Reading the interface between an antibody Fv and Gar1

The target is the H/ACA RNA-protein complex protein Gar1 from a Thermoproteota archaeon: MRRFGRIVKVTRSRNFLIKLYTKIEKDPKDLKVVTRKMEIIGVVRDVIGRVEKPYALVKVLVPLHLAEDYIGADTYLLSKEEEKKLLRRSSNV

The starting binder is an antibody Fv: VH: QVQLVESGGGLIQPGGSLRLSCAVSGFTVSRKDMTWVRQAPGKGLEWVSVIITVGSTFYADSVVGRFTISRDNSKNTLYLQMNSLRAEDTAVYYCASPEGYEPPNDSLAYWGQGTLVTVSS VL: DIQMTQSPSTLSASVGDRVTITCRASQSVAKFLAWYQQKPGKAPKLLIYDATSLQSGVPSRFSGSGSGTEFTLTISSLQPDDFATYYCQQLQYFPVHTFGQGTKVDIK

In silico complex, binder last:
Amino acid sequence: MRRFGRIVKVTRSRNFLIKLYTKIEKDPKDLKVVTRKMEIIGVVRDVIGRVEKPYALVKVLVPLHLAEDYIGADTYLLSKEEEKKLLRRSSNV
Amino acid sequence: QVQLVESGGGLIQPGGSLRLSCAVSGFTVSRKDMTWVRQAPGKGLEWVSVIITVGSTFYADSVVGRFTISRDNSKNTLYLQMNSLRAEDTAVYYCASPEGYEPPNDSLAYWGQGTLVTVSS
Amino acid sequence: DIQMTQSPSTLSASVGDRVTITCRASQSVAKFLAWYQQKPGKAPKLLIYDATSLQSGVPSRFSGSGSGTEFTLTISSLQPDDFATYYCQQLQYFPVHTFGQGTKVDIK
């Protein structure tokens, strides 16, 4: 999973606004977004903002009343293949 | 002062089992991602396993299904249970941790001295 | 699938030389690259994080540069304490934070 960005707010359109750590070379639209807890929290809808300050709009997939609890979280971008591998490789302690 | 101290290395036959310990001082073991890195004699560093703060565990393909990373908060200790050991598992095993508590600063600022595991007939 | 390739594998240098070591990633790792120093029989020591940031307590003769797929570690004036093996590590792709194969700096 590649580093994605930090959640800065929940928008009126029920998206996470995520400040990206770096420019994303490949279009991330429709890819899942996860936290360090390996929790899928959203799906990428768009990349916006200035070239030097890119943001992503990520559709919230967690219960909306919990969405603001994720503000400040670091996130990762999950490919379709990595989503499958995550289910195979994950183990609980 | 942060200190990591590995123990439990030794000589074992192929197919055997061994548990490594990493005694942690200077922080609570569950508050940081904890990593095992190994180095075969005369070779480079190889990432082996991580347990992240929420308890999820991840492994290199070379050890998945044979090794188990764990921690015990009451003893402030990280473990690596190694089963079905092979000659290619022969290495010095290090535990390591980042300086900070959260990503993106995953660089390994703290290292133990290492413990040698030798798998030989 | 990320591979980290260092060059050269070994170099010989004299005290006072400028030394440059390179690290190439098979895919962009952006700025998420660390450099480590390791002496025989010792644990690795973090030198550089985020490609260019000097770790606390590391001498200023060490510097890092690069982003994306190509990175360099530079020692501006080699000291006797700097004869060691140096490793890069990518930290862009979790969970497997891949190391390079190492570069040995020998005295000649």

HC and LC denote the binder's heavy and light chains, each numbered sequentially rather than by an antibody scheme. Residues without a chain label belong to Gar1. Every structure and outcome here comes from computational prediction, with nothing measured at the bench.

The site is rich in positive charge. It includes Met1, the strand residues Arg2, Arg3 and Tyr76, and loops carrying Tyr21, Thr22, Arg36, Lys37 and Met38. HC Asp33 forms a salt bridge with Arg36, and HC Asp106 pairs with both Arg3 and Arg36. CDR-H2 lies against Lys37 and Met38, CDR-L1 meets Arg3, Tyr21 and Thr22, and CDR-L3 runs along the target's N-terminus. Each variant is made from, and compared with, the incumbent, the best design up to that point.

Does LC F32G reduce binding to Gar1?

Result: Yes, the predicted reduction is large. LC Phe32, in CDR-L1, rests against Arg3 and Tyr21, and with glycine in its place the complex cannot be modelled reliably. A phenyl ring offers a flat face to both an arginine and a tyrosine, so removing it probably leaves them unsupported. The starting design remains the incumbent.

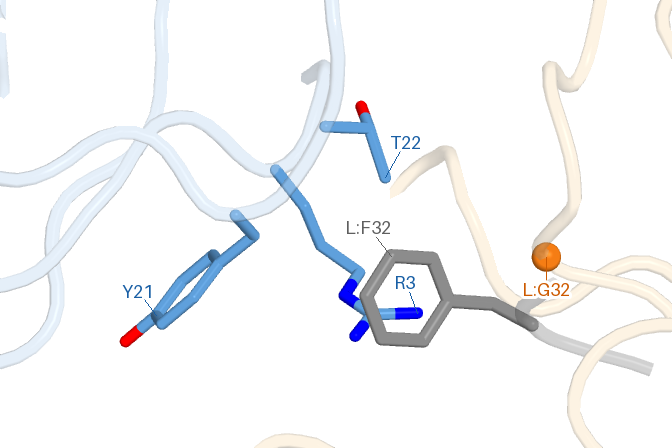
LC F32G with Arg3, Tyr21 and Thr22; close-ups show the old side chain in gray, the new one in orange and target residues in blue. Only one of the repeated predictions is pictured each time, with dashes for its possible hydrogen bonds; the text counts only contacts that most of the models share.

If the HC I51L variant were built, would it beat the incumbent at binding?

Result: Probably not; the two are predicted to be even. HC Ile51 belongs to CDR-H2, but neither it nor the leucine keeps a consistent contact with Gar1. Exchanging similar hydrophobic residues here apparently matters little, and isoleucine stays.

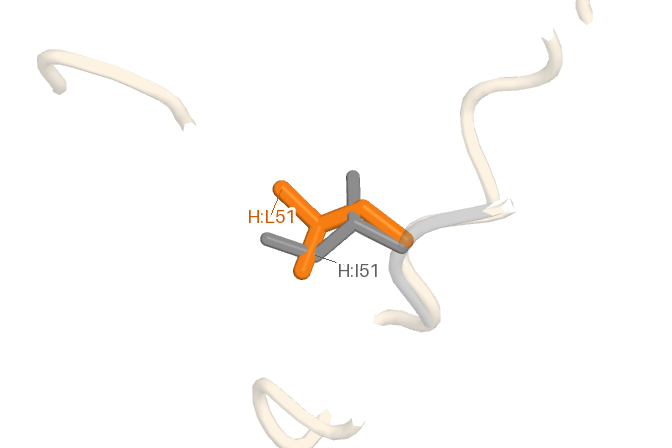
HC I51L, with the old binder laid onto the new pose and no target residue near enough to draw.

True or false: the HC P103V variant binds less tightly than the incumbent.

Result: False; predicted binding is roughly equal. HC Pro103, in CDR-H3, only grazes Arg6, whereas valine settles against Asp74. A nonpolar side chain has little to offer a carboxylate, which may be why the new contact brings no gain. The edit is dropped.

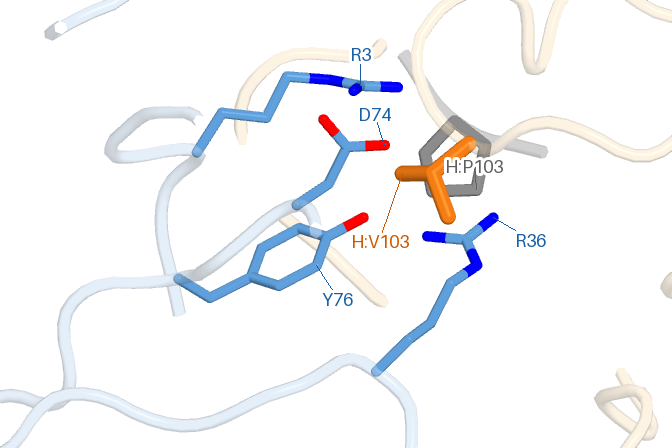
HC P103V with Arg3, Arg36, Asp74 and Tyr76.

Is LC Y93P harmful or helpful to the complex?

Result: Harmful, by prediction. LC Tyr93 lies against Arg2, while the proline variant yields no dependable placement on the target. Its CDR-L3 neighbours, LC Gln92 and LC Phe94, hydrogen-bond backbone to backbone with Arg3 and Met1. Proline restricts the main chain and lacks an amide hydrogen, so it may distort that pairing. It is not kept.

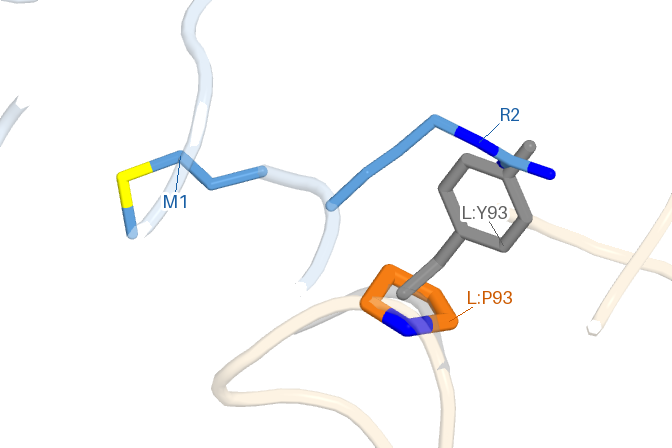
LC Y93P with Met1 and Arg2.

Is this binder improved by LC F32M?

Result: It appears not; predicted binding worsens greatly. The contacts of LC Phe32 with Arg3 and Tyr21 give way to a complex too uncertain to interpret. Methionine is hydrophobic and fairly large, but its flexible chain seems a poor substitute for a rigid ring. Phenylalanine stays.

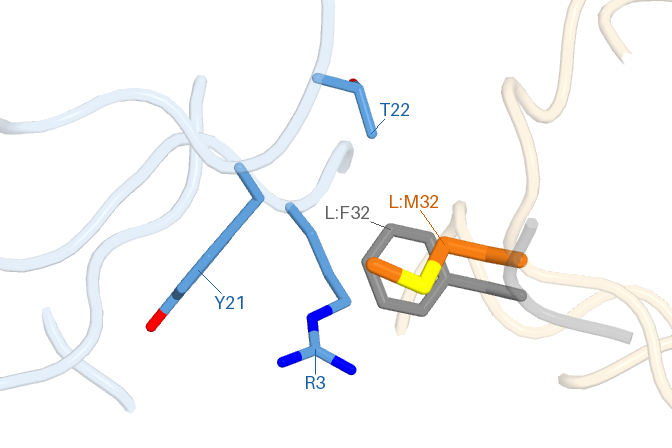
LC F32M with Arg3, Tyr21 and Thr22.

Does LC F94L weaken binding?

Result: Yes, sharply, according to the prediction. LC Phe94 touches Met1, Arg36 and Tyr76, and its backbone hydrogen-bonds to that of Met1. With leucine, no trustworthy binding arrangement emerges. Leucine could in principle make the same backbone bond, so the loss likely reflects the ring's size and shape. The incumbent stands.

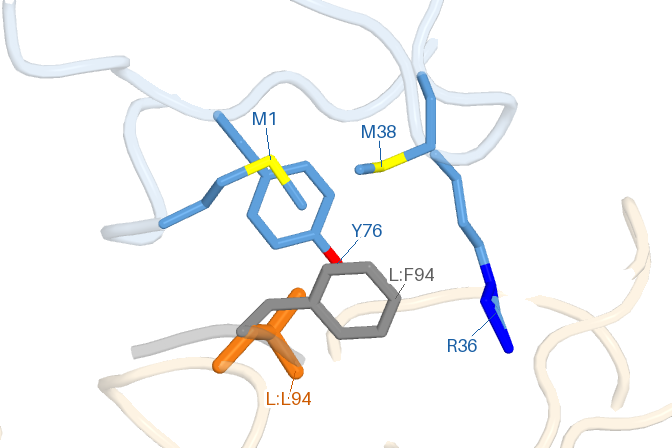
LC F94L with Met1, Arg36, Met38 and Tyr76.

Would an HC P103S variant outbind the incumbent?

Result: Probably not; they come out level in the prediction. Proline's faint contact with Arg6 becomes an equally faint one between serine and Asp74. With valine and serine both tolerated, this position seems to contribute little. Proline is retained.

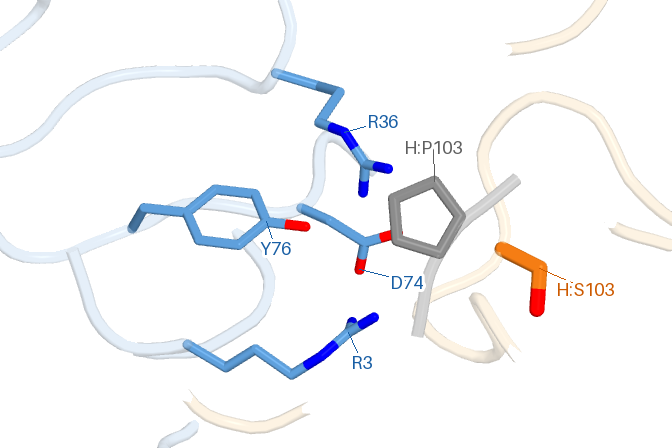
HC P103S with Arg3, Arg36, Asp74 and Tyr76.

True or false: the LC Y93D variant holds Gar1 less tightly than the incumbent does.

Result: False; it is predicted to bind more tightly. Where tyrosine leaned on Arg2, aspartate hydrogen-bonds to the backbone of Met1, and the binder shifts on the target. Arg2 gains hydrogen bonds from LC Gln27 and the backbone of LC Ser28, while LC Gln92 adds one to the backbone of Arg3.

A small acidic residue plausibly suits this positively charged terminus, though the benefit may come from the repositioning as a whole. The gain also suggests that proline's problem was more than the loss of the tyrosine ring. This variant becomes the incumbent.

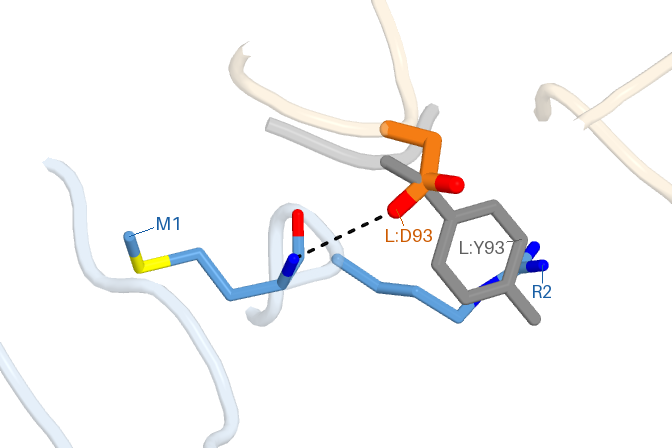
LC Y93D with Met1 and Arg2.

Does HC S56F help or harm the complex?

Result: It is predicted to help. HC Ser56, in CDR-H2, hardly reaches Met38. Phenylalanine nestles against Met38 and extends to Leu86 and Arg89 in a helix near the target's C-terminus, and the backbone of HC Thr57 gains a hydrogen bond to Arg89. The ring likely covers nonpolar surface that serine left exposed, widening the interface. The new incumbent carries this edit along with LC Y93D.

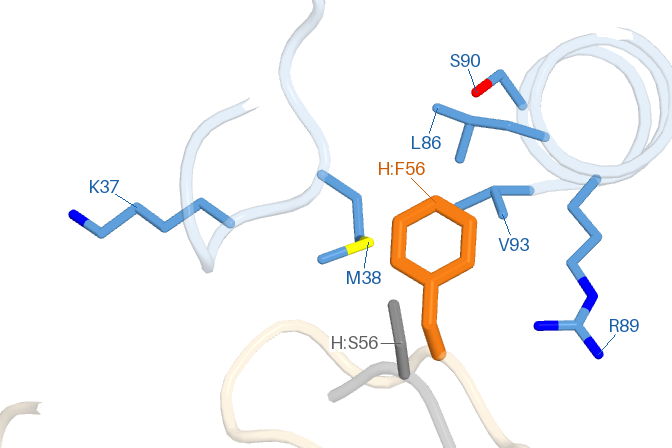
HC S56F with the target's Lys37, Met38, Leu86, Arg89, Ser90 and Val93.

Is the binder improved by LC L91S?

Result: It appears not; predicted binding is about the same. LC Leu91, in CDR-L3, hydrogen-bonds to Arg3 through its backbone, and serine does likewise. A main-chain contact can survive a large change of side chain, which probably explains the tolerance. Leucine stays.

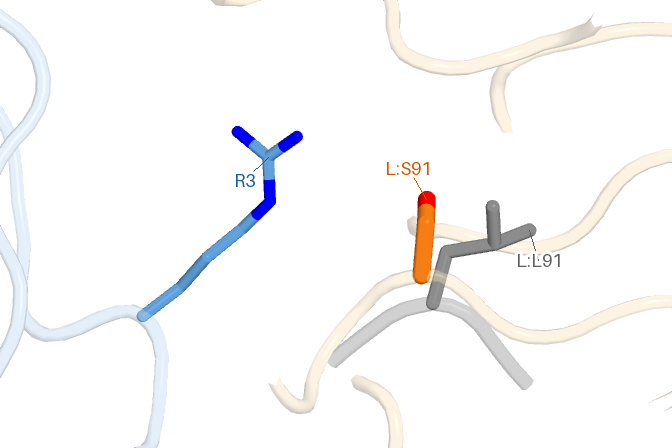
LC L91S with Arg3.

Does LC F32Y reduce binding to the target?

Result: Yes, binding is predicted to fall. Tyrosine sits against Arg3 and Tyr21 just as phenylalanine does, so the contacts do not account for the drop. The added hydroxyl may be awkward to fit or to bury; being aromatic is apparently not enough. The edit is discarded.

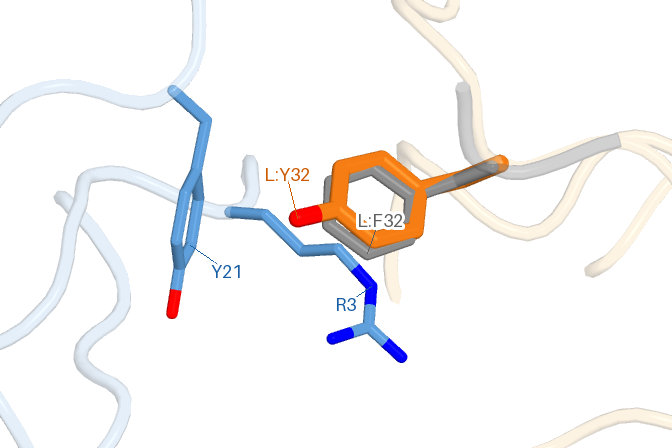
LC F32Y with Arg3 and Tyr21.

Assuming the LC Q92M variant were built, would it beat the incumbent?

Result: Most likely yes, going by the prediction. LC Gln92 lies along Arg2 and Arg3 and hydrogen-bonds to the Arg3 backbone through both its main chain and its side chain. Methionine keeps the packing and the main-chain bond but gives up the side-chain bond. Arginine has a hydrocarbon stem beneath its charged tip, and a nonpolar partner for those stems may be worth more than the lost bond. LC Q92M joins the incumbent.

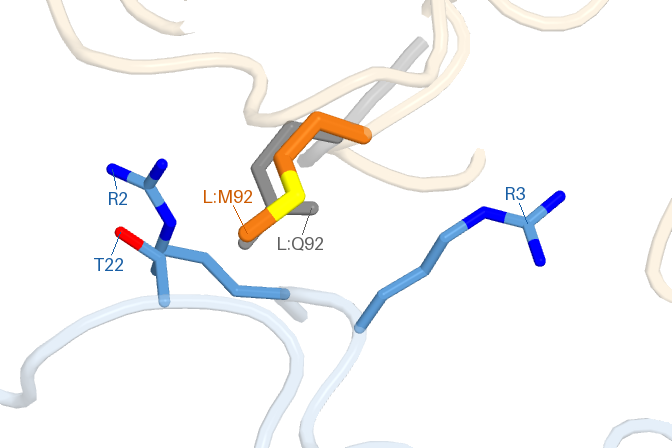
LC Q92M with Arg2, Arg3 and Thr22.

True or false: the LC L91F variant binds less tightly than the incumbent.

Result: False; the two are computed to bind about equally. Phenylalanine preserves leucine's backbone hydrogen bond to Arg3. Elsewhere, HC Ile52 loses touch with Met38 and LC Asp93 with Arg2, at no apparent net cost. As with serine, the main chain seems to do the work here, and the edit is not adopted.

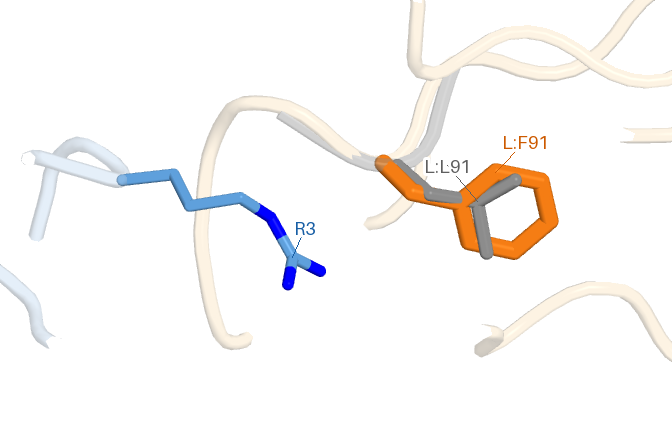
LC L91F with Arg3.

Is HC F58R harmful or helpful to the complex?

Result: Harmful, in the model. HC Phe58, in CDR-H2, presses against Met38 and Arg89, but arginine finds no lasting partner on Gar1. The bond from HC Thr57 to Arg89 also disappears, as does the packing of LC Asp93 against Arg2. The edit probably costs a hydrophobic contact while bringing like charges together near Arg89. Phenylalanine remains.

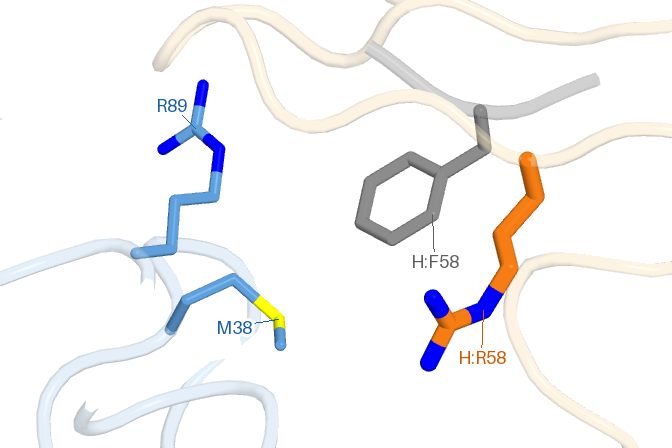
HC F58R with Met38 and Arg89.

Does HC P103D improve this binder?

Result: It appears not; the prediction hardly changes. In the present incumbent HC Pro103 rests against Arg36, while aspartate makes no stable target contact. An acid might seem attractive beside an arginine, but no salt bridge forms, perhaps because Arg36 already has HC Asp33 and HC Asp106, and the acidic Asp74 is close by. Proline stays.

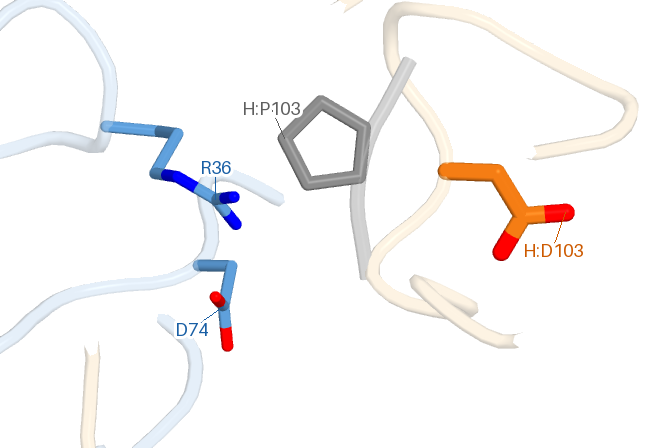
HC P103D with Arg36 and Asp74.

Does LC F32I lower binding to Gar1?

Result: Yes, weaker binding is expected. Isoleucine still reaches Arg3 and Tyr21, although LC Asp93 no longer lies against Arg2. A branched aliphatic side chain probably fits these partners less well than a flat ring, even while touching both. The incumbent is unchanged.

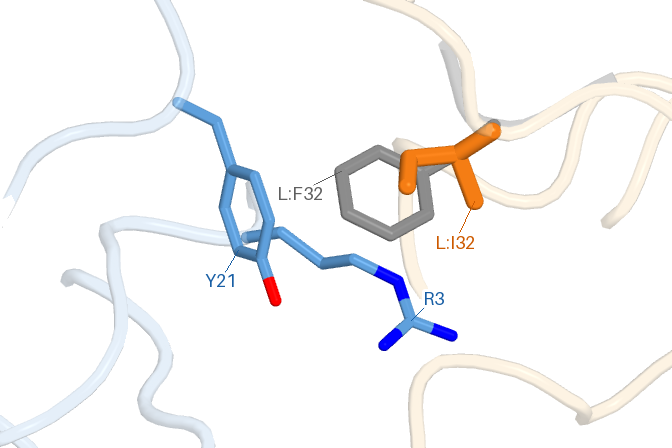
LC F32I with Arg3 and Tyr21.

If it were built, would the LC V29I variant surpass the incumbent?

Result: Probably not; the prediction is a tie. LC Val29, in CDR-L1, just brushes Arg2, and isoleucine has no consistent target contact, suggesting a peripheral position. The packing between LC Asp93 and Arg2 is lost here too, so that loss alone is a poor explanation for the weaker variants. Valine is kept.

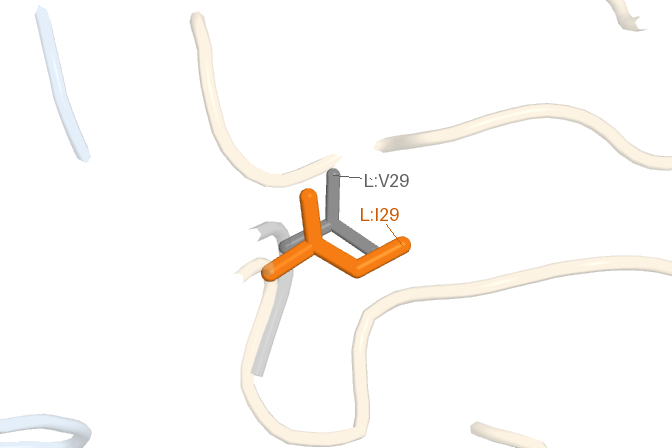
LC V29I, with no target residue close enough to draw.

True or false: LC F32M, made this time in the current incumbent, loosens binding.

Result: True; it is predicted to bind less tightly. Methionine now holds a defined position against Arg3 and Tyr21, as phenylalanine does, but HC Phe58 loses its contact with Arg89 and LC Asp93 its packing with Arg2. The penalty is milder than in the starting design, perhaps because the accumulated edits steady the complex. Phenylalanine is again retained.

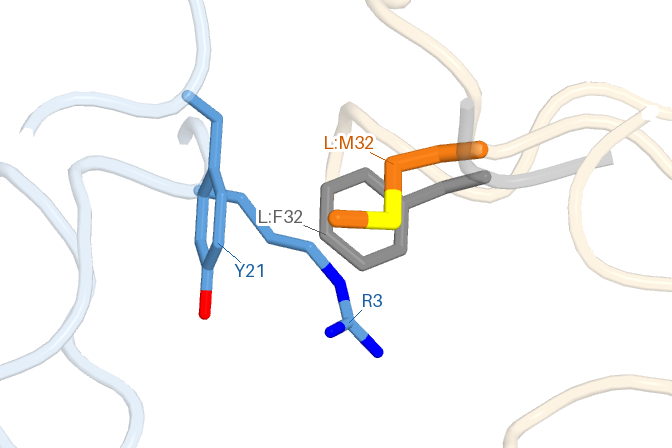
LC F32M in the current incumbent, with Arg3 and Tyr21.

The best design overall carries LC Y93D, HC S56F and LC Q92M. It is predicted to bind far better than the starting Fv, with a confidently modelled interface in which LC Asp93 forms a salt bridge with Arg2.

Its sequence is: VH: QVQLVESGGGLIQPGGSLRLSCAVSGFTVSRKDMTWVRQAPGKGLEWVSVIITVGFTFYADSVVGRFTISRDNSKNTLYLQMNSLRAEDTAVYYCASPEGYEPPNDSLAYWGQGTLVTVSS VL: DIQMTQSPSTLSASVGDRVTITCRASQSVAKFLAWYQQKPGKAPKLLIYDATSLQSGVPSRFSGSGSGTEFTLTISSLQPDDFATYYCQQLMDFPVHTFGQGTKVDIK

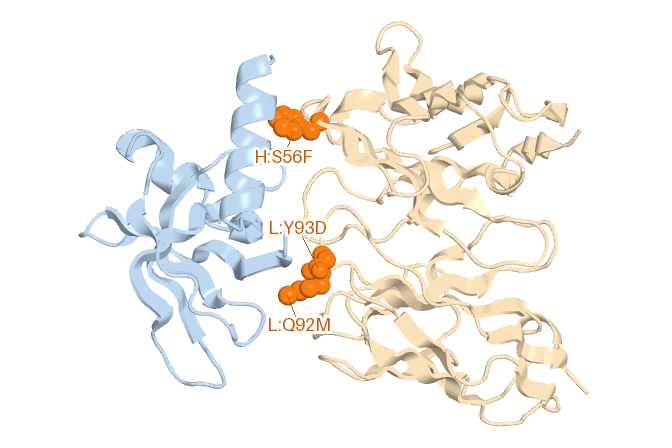
The whole final complex, with Gar1 in pale blue, the binder in pale orange and the side chains that differ from the start as orange spheres.

Against Gar1, the predictions favor a binder that grips the N-terminus through the CDR-L3 backbone, with methionine at LC 92 along Arg2 and Arg3, aspartate at LC 93 beside Arg2, and phenylalanine at LC 94 against Met1 and Tyr76. They favor phenylalanine at LC 32, against Arg3 and Tyr21, over every replacement tried. On the heavy chain they favor phenylalanines at HC 56 and HC 58, together covering Met38, Leu86 and Arg89. The salt bridges from HC Asp33 and HC Asp106 are present in both the starting and final models, though no edit tests them.

HC 51, HC 103, LC 29 and LC 91 tolerate the substitutions tried without predicted gain. The predictions argue against proline at LC 93, leucine at LC 94, arginine at HC 58, and even the modest step to tyrosine at LC 32. On this arginine-rich surface, they reward acids placed where they find a partner, together with nonpolar side chains that fit closely against the arginines and their hydrophobic neighbours.